Interviewer: The target is a NUDIX domain-containing protein from Archaea, with this sequence: MNDEEELVACVKLEGGNVIIYPLSRGEAHKFNVPHIVVRVLGFNRDGLLLVQKRSKLKKSNPGKYTDTASGHVSPHEASSLTGLASAARRELLEEMGVDGEISFFTGPIYDEEDNEVNYAFLALINSTPAFGSEVDPEGSGFKTPSELREMLSSQPFVHIAKFLWEMFLEKYPCLDDVKRLASGFRSAVPGKDLRKDLASLLTPRQSG

The starting minibinder is: LIRRRLRVRFREGVRRSLVDPDDLDGADFTVYVIRPPGREPDPLNPDPERDRVVIVGPSGAMVIVRASQVTLTDADDQ

The predicted pose of the binder on its target:
């Protein structure tokens, strides 16, 4: 209930300009308004990937596997990729009880079905998770790349998270690849104005 | 992750929001298919109810739609 009154960063195009504006989460969903979501793919120095399973009590996608953490962003967080990285760290802490170095991975990815503009981040995690109340503690945890690959082929995933994990495994297919990523990892987030980034998504010439 | 170069056409009645389907319609794109568990994706014959299609634009921005919203044909077989 209180989450329905949380303000989220919505996106619209007016007169060729990208407008980022606030709506309550409930209104954004009720009216199918595009809004920004951050997603986290977390890993540790042992080459393991932190995979979340959603609680069976969740309203959407109950019991499905997903990314490490994800969530809506406030309008203040949506001014730049740096602001989105801060939101990604906040969601990681809230959902999984951990913090970490954050780097931009990919985005924007507009999910038309869910009206979400996704930005995904990598997170190097150095501590033991403390799962939030909406996370299934029995299904969530660190997995090897091989275990995750098997899960992706046999278990239900939130579709955007499945895509993101598959992209990740294309770049980092084995435990040693993830260890190498971790050994050199540092926060690397471009300081781009999100409005310019979203303009390339929304303009016909940019989308081709 | 299997990527293909496919021609994309939007089915009639597709709802528009941030991306005008007419701007993407009939053009060739790099495409991925997000498949259900236990089924290999077939980019030319996706399951309209369960599969999702990821369309990669020239700038690298991506759009995910339900497979029921598009038809996909091999760009090289036109």
């Amino acid at each position: 209930m209180n989450d329905e009154e949380e303000l989220v960063a919505c996106v619209k195009l007016e007169g060729g300009n990208v407008i980022i504006y606030p709506l309550s989460r409930g209104e954004a969903h009720k009216f199918n308004v595009p809004h920004i979501v951050v997603r986290v793919l977390g890993f540790n120095r042992d080459g393991l990937l932190l995979v979340q399973k959603r609680s069976k009590l969740k309203k959407s996608n109950p019991g499905k596997y997903t990314d490490t953490a994800s969530g809506h962003v406030s309008p203040h967080e949506a001014s730049s990729l740096t602001g989105l990285a801060s939101a990604a760290r906040r969601e990681l802490l809230e959902e999984m009880g951990v913090d970490g170095e954050i780097s931009f991975f990919t985005g924007p990815i507009y999910d038309e079905e869910d009206n979400e503009v996704n930005y995904a981040f990598l997170a190097l995690i150095n501590s033991t998770p403390a799962f939030g109340s909406e996370v299934d503690p029995e299904g969530s945890g660190f997995k090897t790349p091989s275990e995750l690959r098997e899960m992706l082929s046999s278990q239900p995933f939130v579709h955007i998270a499945k895509f993101l994990w598959e992209m990740f495994l294309e770049k980092y297919p084995c435990l040693d690849d993830v260890k190498r990523l971790a050994s050199g990892f540092r926060s690397a987030v471009p300081g781009k104005d999100l409005r310019k980034d979203l303009a390339s998504l929304l303009t016909p010439r940019q989308s081709g | 992750l299997i990527r293909r170069r496919l021609r994309v056409r939007f089915r009639e009645g597709v709802r528009r929001s941030l991306v005008d389907p007419d701007d993407l319609d009939g053009a060739d794109f790099t495409v991925y298919v997000i498949r259900p568990p236990g089924r290999e994706p077939d980019p030319l014959n996706p399951d309209p109810e369960r599969d999702r299609v990821v369309i990669v634009g020239p700038s690298g921005a991506m759009v995910i739609v339900r497979a029921s919203q598009v038809t996909l044909t091999d760009a090289d077989d036109q």

Designer: All structures and binding effects discussed here are computed predictions, not measurements.

Interviewer: The first round makes the binder mutation R35P. Which way does binding move?

Designer: Predicted binding improves, and this variant becomes the current lead. Arginine and proline at this loop position both make a backbone hydrogen bond to target K162, so that bond doesn't need the long side chain. Binder P37 gains target P156, while binder I34 loses target H159. Proline may help by stiffening the loop, though the contacts don't establish that.

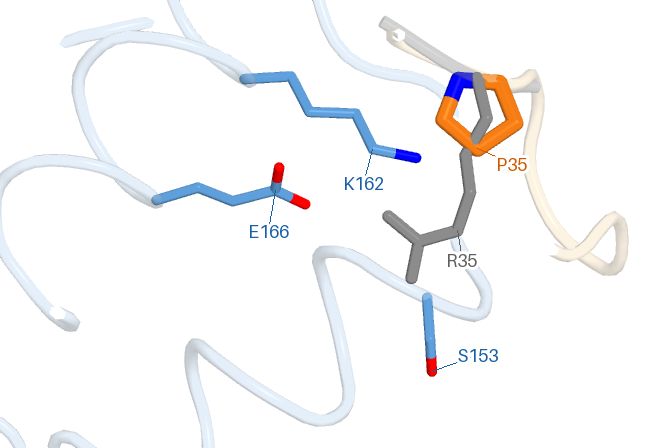
R35P, with the old side chain gray, the new one orange, and target S153, K162 and E166 blue. Throughout, dashed lines are the polar contacts of just the one model drawn; the description keeps to bonds found in a majority of the models.

Interviewer: Is L1R with M62I beneficial, detrimental or neutral?

Designer: Detrimental in the prediction, so both are dropped. At the binder's tip, arginine keeps leucine's contacts with target helix residues F163 and E166, but gives up M167 and forms a salt bridge with E170. In the binder's fourth strand, I62 preserves methionine's backbone bonds to target P108 and Y110 and its packing against I109 and F163. Poorer hydrophobic fit could explain the loss, but either mutation might be responsible.

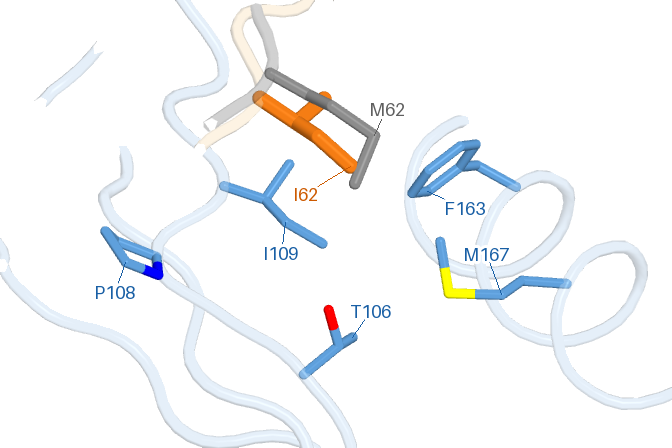
M62I beside target P108, I109, F163 and M167.

Interviewer: Is I64M a favourable change?

Designer: It is predicted to be neither favourable nor harmful, so isoleucine stays. This fourth-strand position keeps its backbone bonds to target Y110 and E112. Methionine still touches target H159 and I160, and trades I109 for D111 and F163, apparently an even exchange.

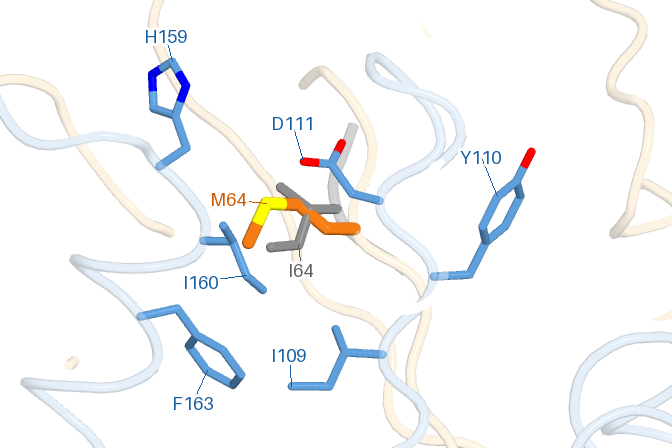
I64M among target I109, D111, H159, I160 and F163.

Interviewer: Does D22P shift binding in either direction?

Designer: Modelled binding stays about level, and the mutation is set aside. The loop aspartate only grazes target Q206, and proline makes no lasting contact. Binder V63 and I64 lose some packing without evident cost.

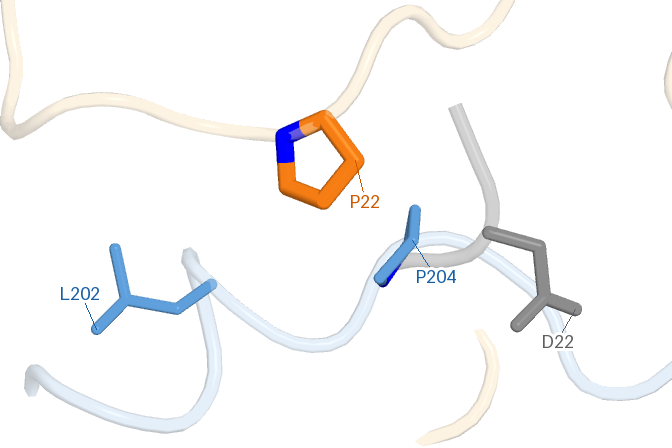
D22P near target L202 and P204, with the old binder overlaid on the new pose.

Interviewer: How would you label S17G together with P35R?

Designer: Neutral, as computed, so the current lead keeps S17 and P35. In its loop, serine brushes target L201 and T203, whereas glycine brushes L13. The restored arginine retains the backbone bond to target K162. Undoing R35P might be expected to hurt, so glycine may compensate, perhaps through new hydrogen bonds from binder R15 to target E112 and N115.

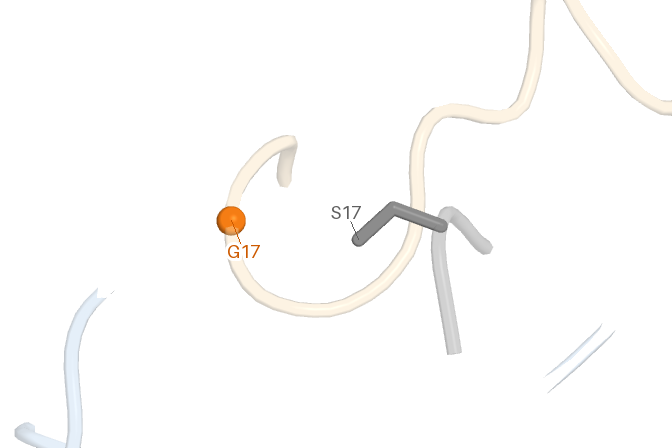
S17G, with the old binder overlaid on the new pose and no target residue near enough to draw.

Interviewer: Would R3K with I64L help binding?

Designer: The pair is expected neither to help nor to harm, and isn't kept. Binder loop residue R3 forms a salt bridge with target E170, which lysine hardly reaches. Leucine at 64 keeps the backbone bonds and target I160, exchanging I109 and H159 for D111. That position seems to accept several medium-sized hydrophobic side chains.

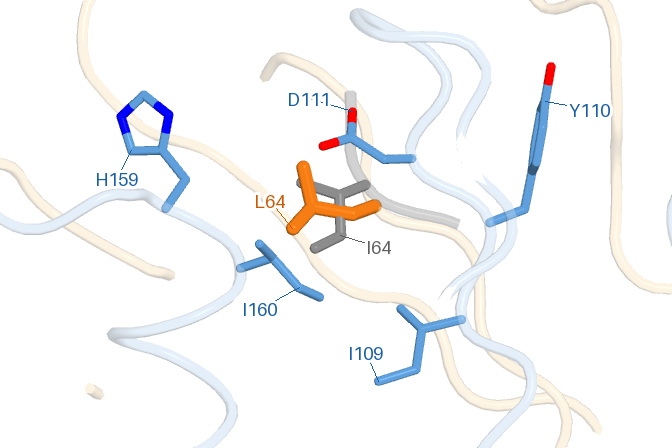
I64L beside target I109, D111, H159 and I160.

Interviewer: What direction does binding take with D23P?

Designer: No real change is predicted, so aspartate remains. Neither residue holds a stable contact with the target from this loop position, which fits the result.

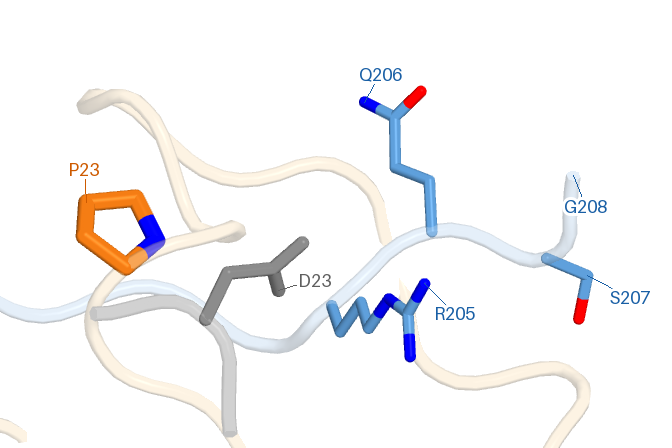
D23P near target R205, Q206, S207 and G208.

Interviewer: Which label fits A27Y?

Designer: Beneficial, by prediction, and it joins P35 in the current lead. Alanine in this loop has no lasting target contact, while tyrosine reaches target P204. Aromatic rings stack well against proline, which plausibly explains the gain. Elsewhere, binder L1 adds a backbone bond to target E170, and binder L18 and P58 pick up target K12 and L202, respectively.

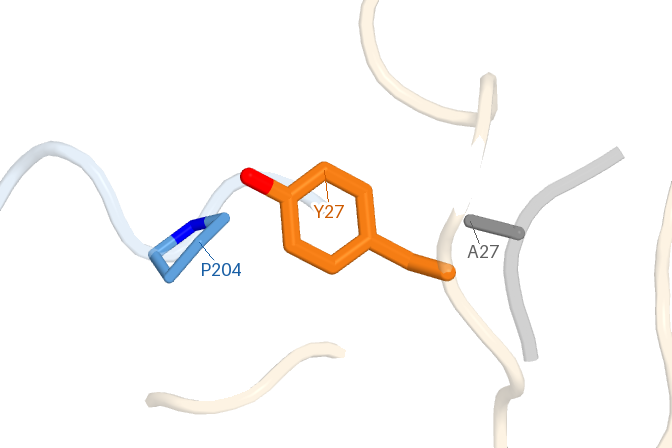
A27Y beside target P204, with the old binder overlaid on the new pose.

Interviewer: Could you say whether I2T is favourable?

Designer: It is modelled as neutral and isn't carried forward. Neither side chain engages the target from this loop position, so its polarity seems to matter little. Binder L1 loses its backbone bond to target E170 without apparent penalty.

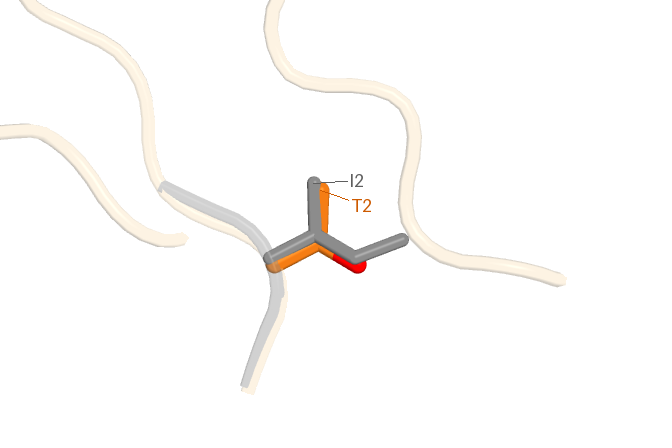
I2T, with no target residue close enough to show.

Interviewer: Does binding go up or down with L1I and L24E?

Designer: Predicted binding deteriorates, so both leucines stay. Isoleucine at 1 touches only target E166, losing F163, M167 and the bond to E170. At binder loop position 24, glutamate replaces packing against target L202 with a salt bridge to R205. The pose shifts, and binder L18 leaves target V11 and K12. A new charge pair seems a poor substitute for this hydrophobic packing, though the mutations' effects can't be separated.

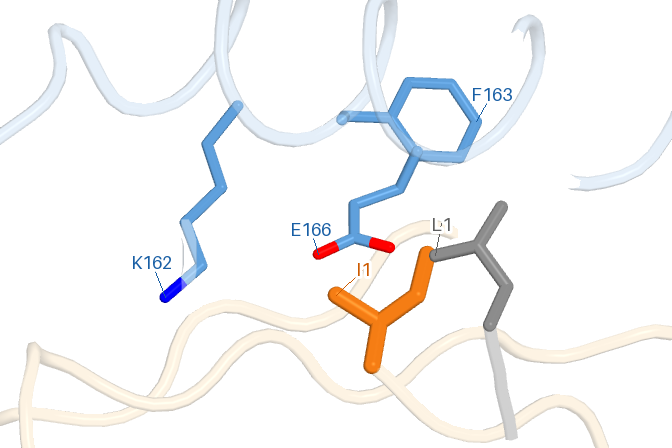
L1I near target K162, F163 and E166, with the old binder overlaid on the new pose.

Interviewer: Is Y32F beneficial, detrimental or neutral?

Designer: Neutral in the model, so tyrosine is retained. Either ring rests against target F163 from the binder's second strand, suggesting that the hydroxyl contributes little.

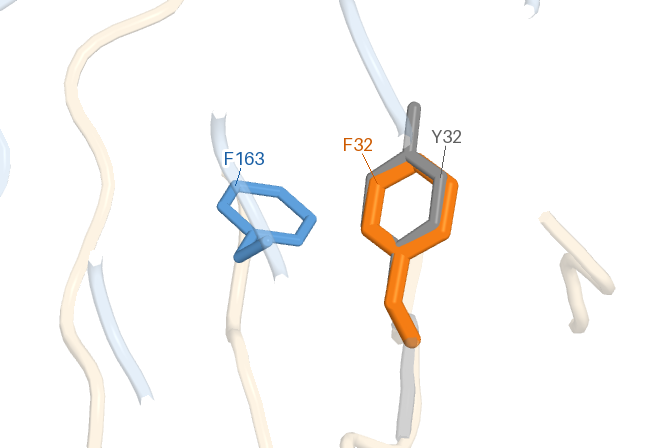
Y32F next to target F163.

Interviewer: Is L18Q favourable for binding?

Designer: No, it is predicted to be unfavourable and is discarded. This loop leucine nestles against target V11, K12, P34 and Y110. Glutamine loses all of these and merely skims target L202, while binder S17 and L24 also lose packing. A polar amide probably suits this largely hydrophobic patch poorly.

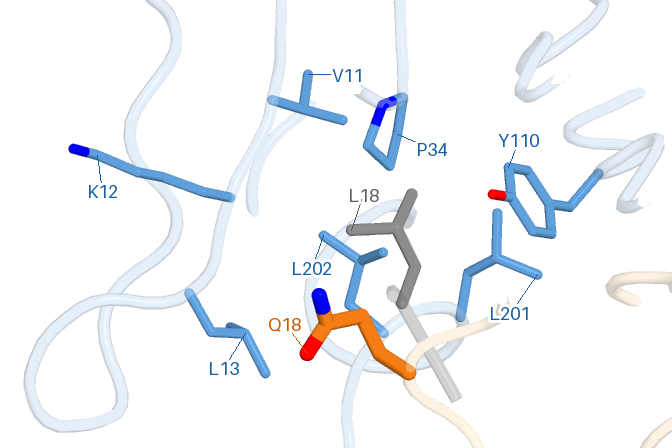
L18Q with target V11, K12, P34, Y110 and L202.

Interviewer: Which way do D23P and V63M move binding together?

Designer: Neither way, according to the prediction, so the current lead stands. In it, binder D23 touches target T203, a contact proline gives up. On the fourth strand, methionine keeps valine's contacts with target Y110 and L202 and swaps L201 for E112, so much of the hydrophobic packing survives.

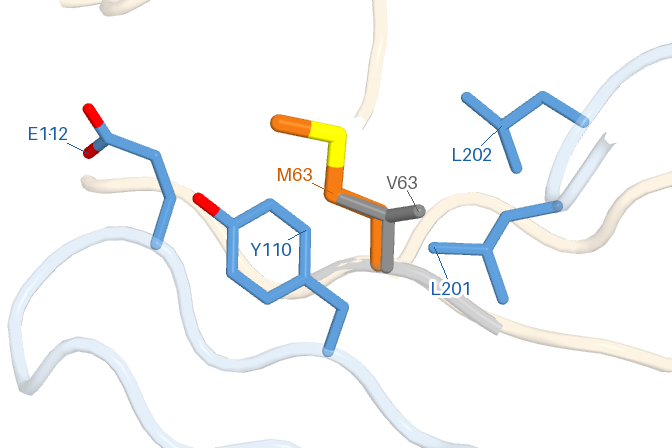
V63M among target Y110, E112, L201 and L202.

Interviewer: What label does I34T get?

Designer: Detrimental, as modelled, so isoleucine stays. From the second strand, it lies against target helix residues H159, K162 and F163. Threonine only grazes target F163 and E166, and binder P35 loses its backbone bond to target K162. The smaller, more polar side chain probably cannot cover that helix face.

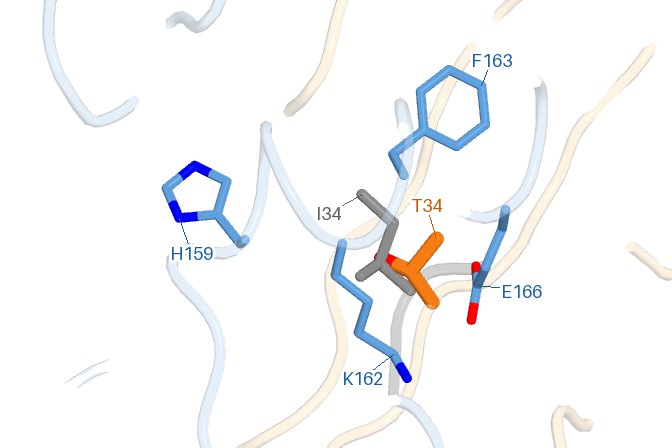
I34T facing target H159, K162, F163 and E166.

Interviewer: Is L18F with L24Y a favourable combination?

Designer: It is computed to be neither favourable nor harmful, and isn't adopted. Phenylalanine keeps leucine's partners and adds target L13, V117 and L201. Tyrosine at 24 leaves target L202 for P204 and a hydrogen bond to the L201 backbone. Meanwhile, binder Y27 loses its packing against target P204, and binder V19 loses target L202, so gains and losses may cancel.

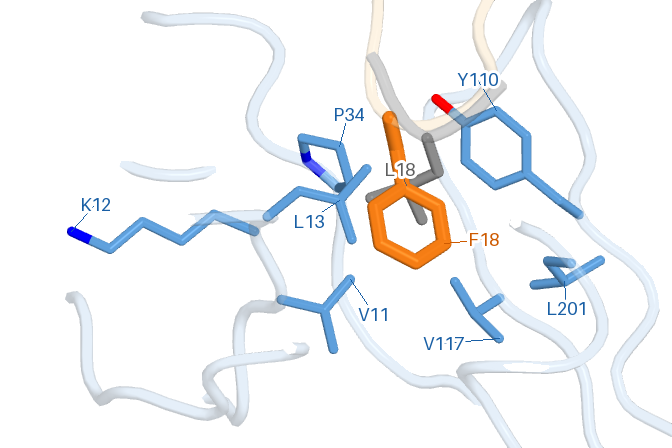
L18F among target V11, L13, P34, Y110, V117 and L201.

Interviewer: How does binding respond to R15K with R66H?

Designer: Predicted binding improves, and both enter the current lead. Lysine at loop position 15 drops arginine's hydrogen bond to the backbone of target N32 and finds no stable partner. Histidine on the fourth strand touches target E113, as arginine does. Nearby, binder I64 and V65 gain target D111 and E112, respectively, while binder Q69 loses its hydrogen bond to target E112. These contacts don't clearly explain the gain, and neither mutation can be credited alone.

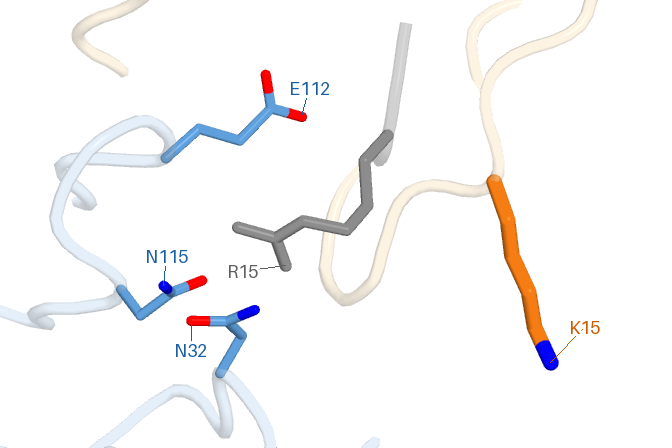
R15K near target N32, E112 and N115.

Interviewer: Which design is best overall?

Designer: The one carrying R15K, A27Y, R35P and R66H, which is predicted to bind far better than the start: LIRRRLRVRFREGVKRSLVDPDDLDGYDFTVYVIPPPGREPDPLNPDPERDRVVIVGPSGAMVIVHASQVTLTDADDQ

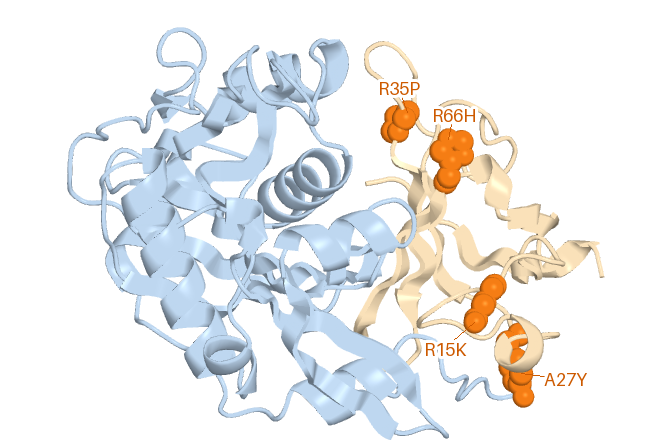
The whole final complex, with the target pale blue, the binder pale orange and side chains that differ from the start as orange spheres.

Interviewer: What does this target want from a binder?

Designer: The predictions favour a strand whose backbone, at binder positions 62 and 64, pairs with target P108, Y110 and E112. Its side chains are hydrophobic, with isoleucine, leucine and methionine all tolerated at 64.

Against the target helix around F163, they favour isoleucine at binder position 34 and probably leucine at 1, with either tyrosine or phenylalanine at 32. The patch around target V11, P34 and Y110 suits a large hydrophobic residue at binder position 18, and target P204 suits tyrosine at 27. Proline at binder position 35 is favoured, though perhaps depending on its surroundings, as are K15 and H66 together.

The predictions argue against polar replacements at binder positions 18 and 34 and, less certainly, against trading hydrophobic packing for salt bridges at 1 and 24.